# Designing a minibinder against Arabidopsis SKP1-like protein 7

The surface our binder covers lies near the C-terminus of Arabidopsis SKP1-like protein 7: a helical face rich in aromatic side chains, followed by a tail carrying a tryptophan and a phenylalanine. A 64-residue minibinder meets it with strands, loops and a helix. All structures and outcomes here are model predictions, not experimental findings.

The target: MSTKKIMLKSSDGKMFEIEEETARQCQTIAHMIEAECTDNVIPVSNVTSEILEMVIEYCNKHHVDAANPCSDEDLKKWDKEFMEKDQYTIFHLMNAAYDLHIKSLLALAYQTVADMVNDNKWAFE

The starting binder: SPRYRTIAFPIPVVIDGKDYFTLYLYVFDENENAVARGEVVVDASLSEEEKLEAAKRKARELRQ

Modelled complex:
């Protein structure tokens, strides 16, 4: 079983090592890996190291391990606690999820912001 | 016509020594898909109502 690692580089130049299988949750990164167009360092433009750490944490938690699957209830609780962040941080996570094509994170961020801004004029039809 | 919901994030910015806000917009459809995003820069001295109207105008442009 391969435990291949890849390196992600944030917009502010920090390097993060992650499992290739975890990285494949990001559609954009998976395409770059399959294209073999990198030297094992994948730049993640416009995502600071602080935000990239959170994205990686999300992806690690949501990586399904067939031997030890997390229950849906436990994962929903984790997601709720993970999103206990200020609106500015959620905005930056939304940007990162949009750019990296992480649909589940984008949906989670949208729902979180929609709940926050229910009484706020900055959400409108 | 489809129903959209827009969320705006006003972020302060200084351009050539003058204060502005960039109003970042995400437009979502009824299925919570992000169908567009964009931004509009407005003078920081505009009223809240004027800034909101600028955001709404930009959202209409993004939905075309």
């Amino acid at each position: 079983m391969s435990t291949k690692k890849i390196m992600l580089k944030s917009s502010d130049g920090k390097m993060f090592e992650i499992e290739e299988e975890t990285a494949r949750q990001c559609q954009t990164i998976a395409h770059m890996i399959e294209a073999e167009c990198t030297d094992n360092v994948i730049p993640v433009s416009n995502v600071t190291s602080e935000i990239l750490e959170m994205v990686i944490e999300y992806c690690n938690k949501h990586h399904v391990d067939a031997a030890n699957p997390c229950s849906d209830e436990d994962l929903k609780k984790w997601d709720k606690e993970f999103m206990e962040k200020d609106q500015y941080t959620i905005f930056h996570l939304m940007n990162a999820a949009y750019d990296l094509h992480i649909k589940s994170l984008l949906a989670l961020a949208y729902q979180t912001v929609a709940d926050m801004v229910n009484d706020n004029k900055w959400a409108f039809e | 016509s489809p129903r959209y919901r827009t969320i705006a994030f006003p972020i302060p910015v200084v351009i050539d020594g003058k204060d502005y806000f960039t109003l970042y917009l995400y437009v979502f459809d009824e299925n919570e898909n992000a169908v567009a995003r964009g931004e509009v820069v407005v003078d920081a001295s505009l009223s809240e109502e004027e800034k909101l109207e600028a955001a709404k105008r930009k959202a209409r442009e993004l939905r075309q």

Every replacement is in the binder, and every residue we mention numbered above 64 is the target's.

## Phe9 to Gln, Glu48 to Tyr

This pair ranks far worse than the start. On the first strand, Phe9 lies against the target's Phe91 and Val113; glutamine keeps Phe91 and hydrogen-bonds to Gln87, but loses Val113. On the helix, Tyr48 trades a salt bridge with Lys121 for a backbone hydrogen bond and packing. The new contacts apparently cannot repay the lost aromatic ring and charge pair.

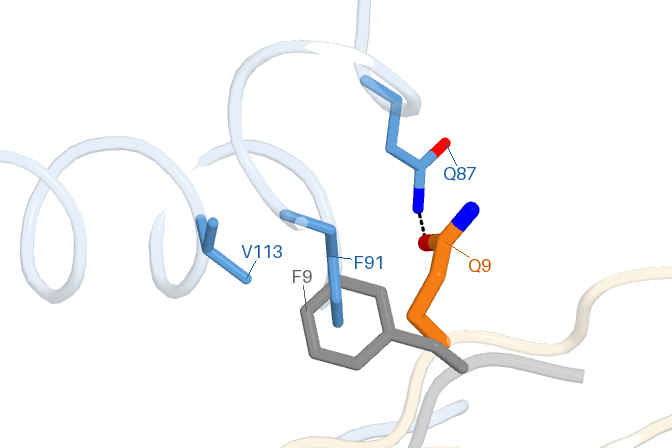
Phe9 to Gln near Gln87, Phe91 and Val113, with the old side chain gray, the new one orange and the target's residues blue. Throughout, dashed lines are the polar contacts of just the one model drawn; the text counts only contacts that most of the models share.

## Pro10 to Ile, Glu39 to Lys

The ranking is essentially unchanged, so we keep the start. Isoleucine rests on the target's Trp122 as proline does, and position 39 has no lasting target contact with either charge.

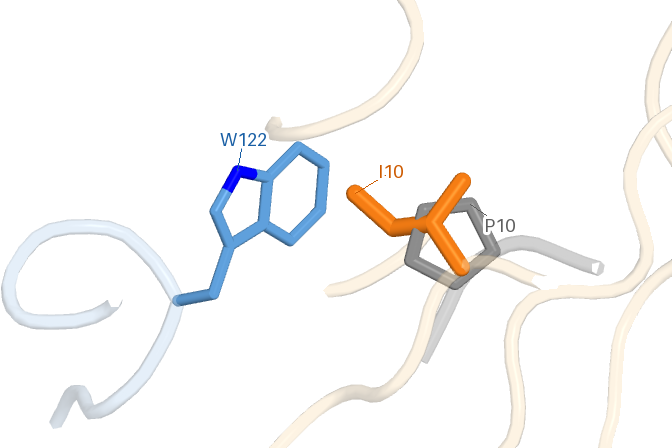
Pro10 to Ile beside Trp122.

## Ala8 to Leu, Tyr26 to Asp

This variant comes out far behind in the prediction, with no reliable placement on the target. Ala8 pairs its backbone with Trp122, while Tyr26, on the second strand, touches Met94 and Tyr98 and hydrogen-bonds to Asn95. A short, charged aspartate probably suits that largely nonpolar patch poorly, though leucine may contribute.

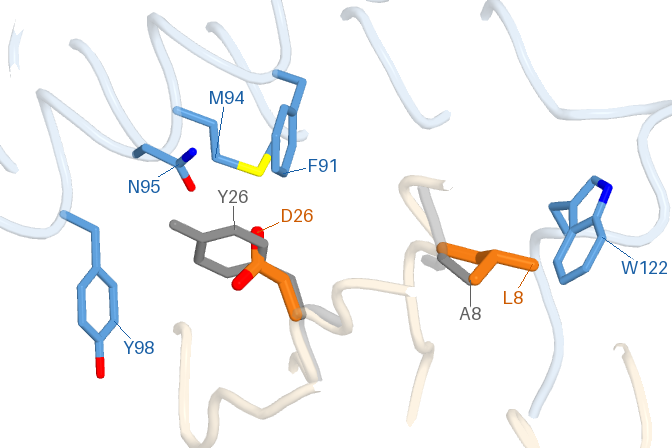
Ala8 to Leu and Tyr26 to Asp, overlaid on the earlier pose, with Phe91, Met94, Asn95, Tyr98 and Trp122.

## Ala55 to Glu, Lys56 to Trp

Predicted affinity decreases sharply, and the binding mode becomes uncertain. Both original helix residues lie against the target's Phe124. A new charge and a bulky ring may leave it no comfortable seat.

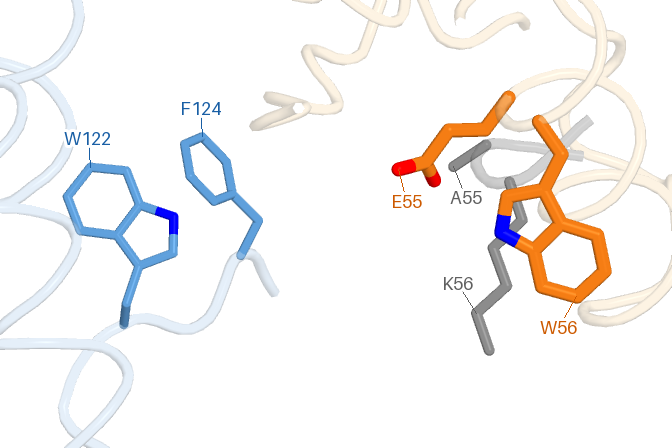
Ala55 to Glu and Lys56 to Trp, with Trp122 and Phe124.

## Arg37 to Glu, Glu48 to Ile

By the score, this pair is greatly inferior, and no dependable complex emerges. It removes the side chains behind two salt bridges, Arg37 with the target's Asp99 and Glu48 with Lys121. Glu37 might also repel Asp99.

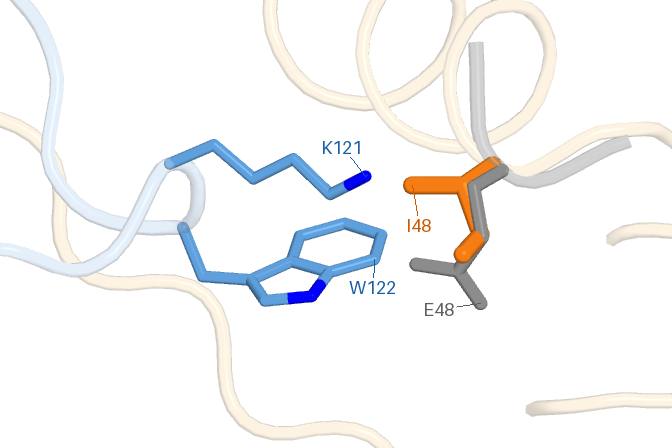
Glu48 to Ile, overlaid on the earlier pose, near Lys121 and Trp122.

## Lys56 to Ile, Ala59 to Leu

These replacements rank far worse, leaving the binder's position unresolved. Lys56 and Ala59 both touch the target's Phe124. Greasier side chains might seem a natural match, but branching could crowd the ring.

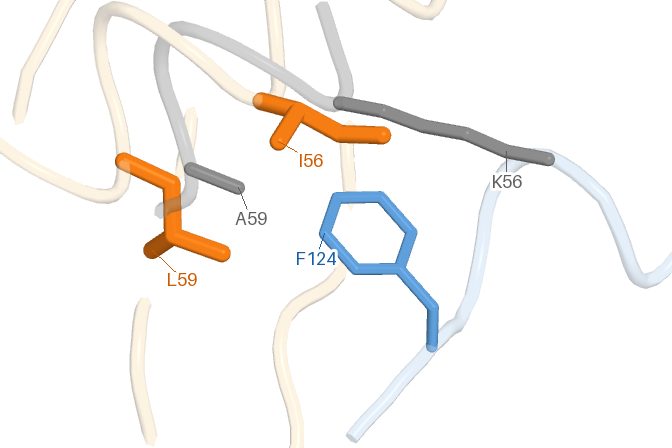
Lys56 to Ile and Ala59 to Leu around Phe124.

## Thr6 to Gln, Ala55 to Glu

The pair is predicted to weaken binding greatly, and yields no trustworthy pose. Thr6 pairs its backbone with the target's Phe124 and, like Ala55, touches that residue. Threonine favors strands more than glutamine does; Glu55 is also suspect, having now appeared in two large losses.

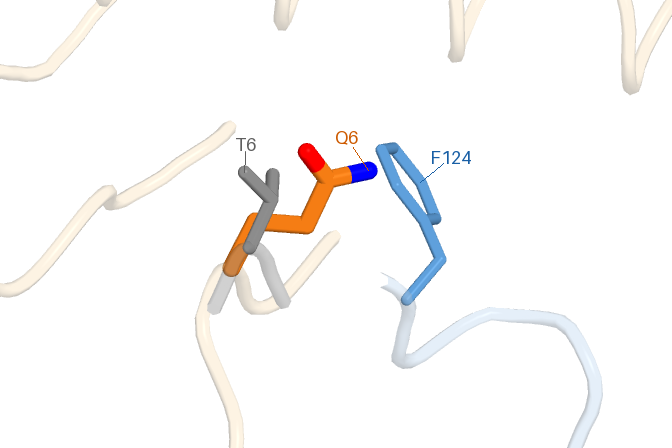
Thr6 to Gln, overlaid on the earlier pose, beside Phe124.

## Phe9 to Leu, Glu48 to Asn

This trial comes out behind in the prediction. Leu9 touches the target's Gln87 and Phe91 but misses Val113, and Asn48 gives up the Lys121 salt bridge without a steady substitute. The loss is smaller than with Gln9 and Tyr48, perhaps because leucine remains nonpolar.

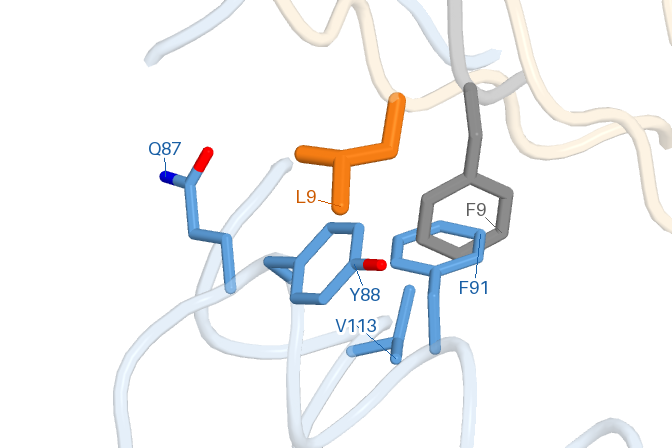
Phe9 to Leu among Gln87, Tyr88, Phe91 and Val113.

## Thr6 to Phe, Arg37 to Phe

The variant ranks far worse and cannot be placed with confidence. Phe37 cannot reproduce arginine's salt bridge to the target's Asp99, and a ring at position 6 may disturb the pairing with Phe124.

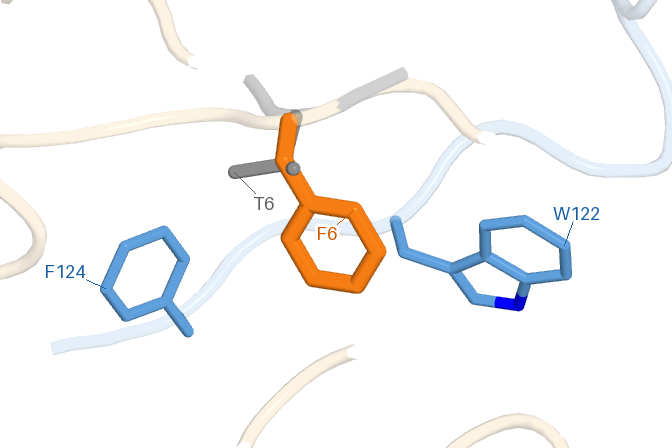
Thr6 to Phe near Trp122 and Phe124.

## Tyr26 to Arg, Phe28 to Leu

Predicted affinity decreases steeply, again without a settled pose. The original rings together cover the target's Met94, Tyr98 and Tyr110. A flexible, charged chain and a smaller aliphatic one presumably cover them less well.

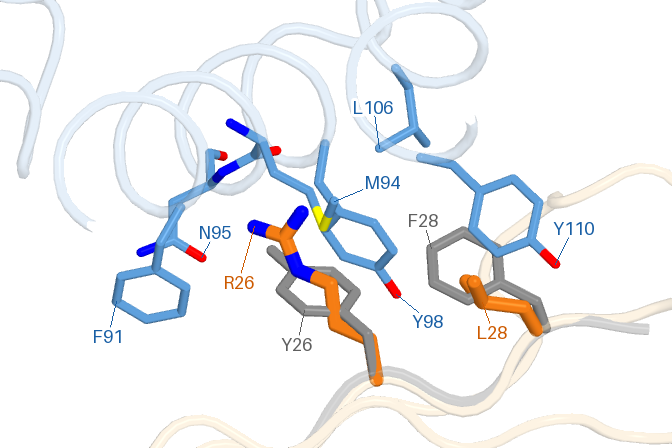
Tyr26 to Arg and Phe28 to Leu, overlaid on the earlier pose, with Phe91, Met94, Asn95, Tyr98, Leu106 and Tyr110.

## Ala8 to Val, Pro10 to Leu

This pair ranks better, and we carry both replacements forward. Val8 keeps its backbone pairing with the target's Trp122 and also reaches Phe124. Leu10 touches Asn120, Lys121 and Trp122, and forms a backbone hydrogen bond with Asn120.

Valine favors strands, and leucine has the backbone NH that proline lacks, so the strand may grip the tail better. But Ile10 also has that NH and brought no gain alongside Lys39, so removing proline is probably not the whole explanation.

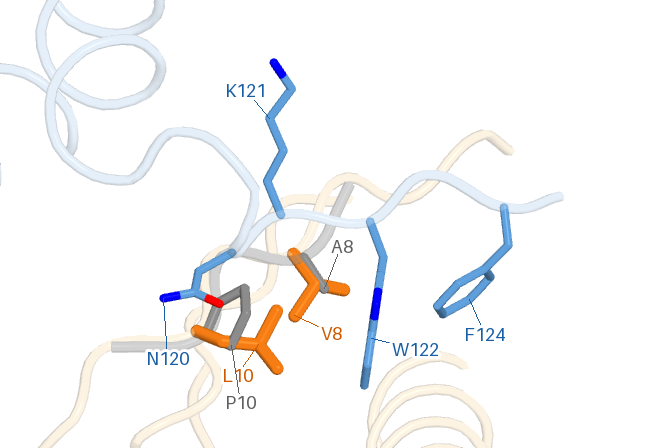
Ala8 to Val and Pro10 to Leu, with the old binder overlaid on the new pose, beside Asn120, Lys121, Trp122 and Phe124.

## Tyr4 to Ile, Thr6 to Phe

Against the new best design so far, this is greatly inferior by the score. Loop position 4 only grazes the target either way. Phe6 still touches Phe124 but loses the backbone hydrogen bond, while Val8, Phe9 and Leu10 each shed a contact with the tail. That suggests a loosened strand.

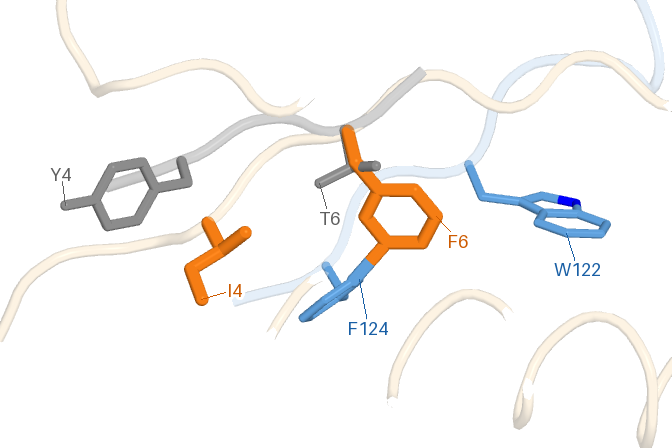
Tyr4 to Ile and Thr6 to Phe, with the old binder overlaid on the new pose, near Trp122 and Phe124.

## Tyr26 to Phe, Ala34 to Phe

Together these are predicted to weaken binding. Phe26 lacks the hydroxyl that bonds to the target's Asn95, and it exchanges Tyr98 for Phe91. In the loop, Phe34 keeps alanine's contact with Tyr98 and adds Leu106, evidently without compensating.

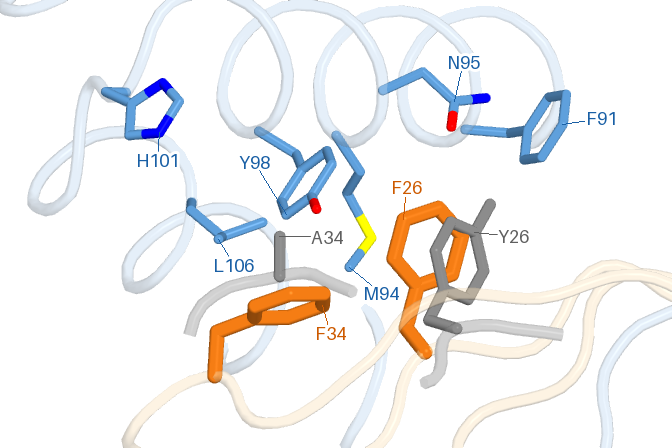
Tyr26 to Phe and Ala34 to Phe, with Phe91, Met94, Asn95, Tyr98, His101 and Leu106.

## Ala36 to Glu, Glu48 to Ile

The result ranks far worse. Position 36, on the third strand, keeps its backbone hydrogen bond to the target's Tyr98, and position 48 only brushes Trp122 before and after. Elsewhere, Leu10 loses Lys121 and Ala55 loses Trp122, but the contacts hardly explain so large a drop.

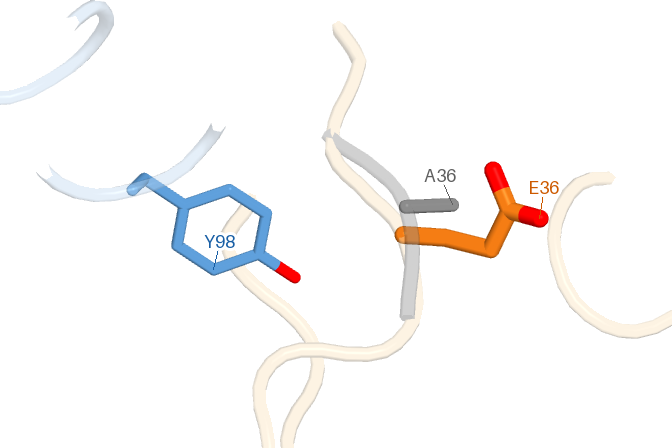
Ala36 to Glu beside Tyr98.

## Glu32 to Leu, Ala34 to Phe

Predicted affinity increases, and both replacements join the best design so far. Glu32 only skims the target's Lys103, whereas Leu32 settles against Ala114. Phe34 touches Tyr110, where alanine touched Tyr98. The pose shifts: the binder's Arg5 reaches Val117, Ile7 leaves Tyr110 for Met116 and Asn120, and Leu10 loses its backbone bond to Asn120.

A more hydrophobic loop plausibly suits this helical face. Yet Phe34 also appeared in a losing pair, so its value may depend on its partner and the pose.

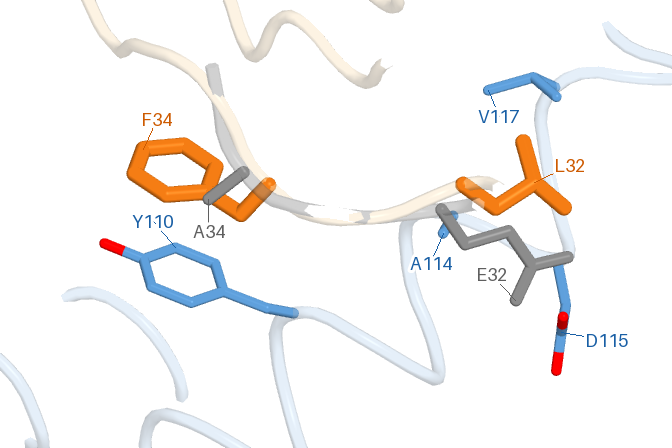
Glu32 to Leu and Ala34 to Phe, with the old binder overlaid on the new pose, near Tyr110, Ala114, Asp115 and Val117.

## Tyr26 to Phe, Glu53 to Ala

This variant falls far behind in the prediction. Phe26 retains the target's Phe91 and Met94 but loses Tyr110 and the Asn95 hydrogen bond. Position 53 has no steady target contact, which points toward the missing hydroxyl, although an effect on the binder's helix remains possible.

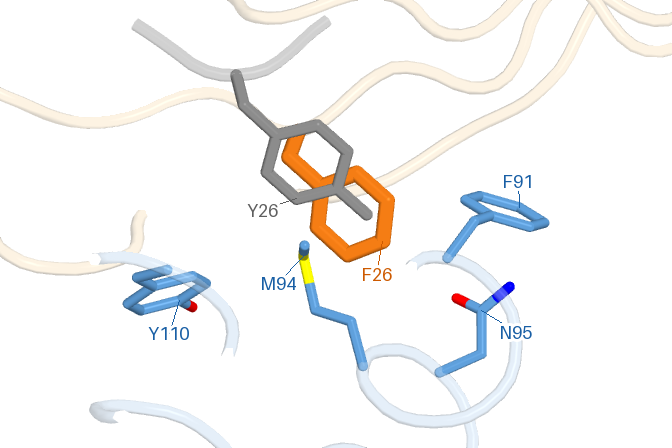
Tyr26 to Phe among Phe91, Met94, Asn95 and Tyr110.

## What this target wants

The best design overall carries Val8, Leu10, Leu32 and Phe34. It ranks far better than the start, with a confidently predicted interface.

Its sequence: SPRYRTIVFLIPVVIDGKDYFTLYLYVFDENLNFVARGEVVVDASLSEEEKLEAAKRKARELRQ

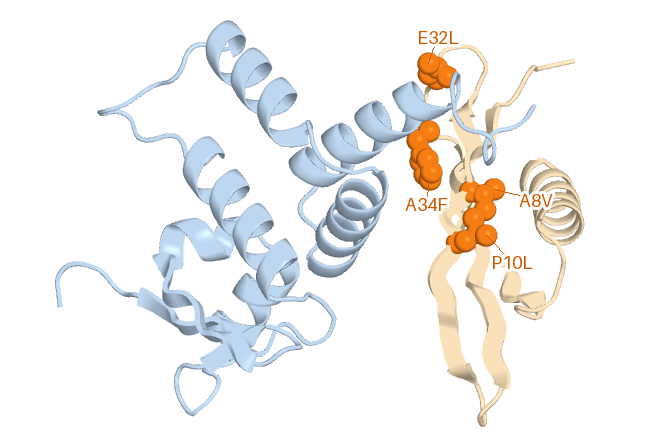
The final complex, with the target pale blue, the binder pale orange and side chains that differ from the start as orange spheres.

Because replacements came in pairs, preferences at single positions remain inferences. Along the target's tail, the predictions favor a strand that pairs with Phe124 and Trp122 through Thr6 and Val8, with nonpolar Leu10 alongside. On the binder's helix, they favor small alanines at 55 and 59 and Lys56 around Phe124, and an acidic Glu48 facing Lys121.

On the target's helical face, they favor aromatic cover: Phe9 against Phe91 and Val113, Phe28 against Tyr110, and Tyr26 with its hydroxyl available to Asn95. Hydrophobic Leu32 and Phe34 extend that cover at Ala114 and Tyr110, while Arg37 offers Asn95 a hydrogen bond and lies against Tyr98.

The predictions argue against adding bulk or negative charge around Phe124, shrinking the central aromatic residues, dropping the Tyr26 hydroxyl, or giving up the charged side chains at 37 and 48.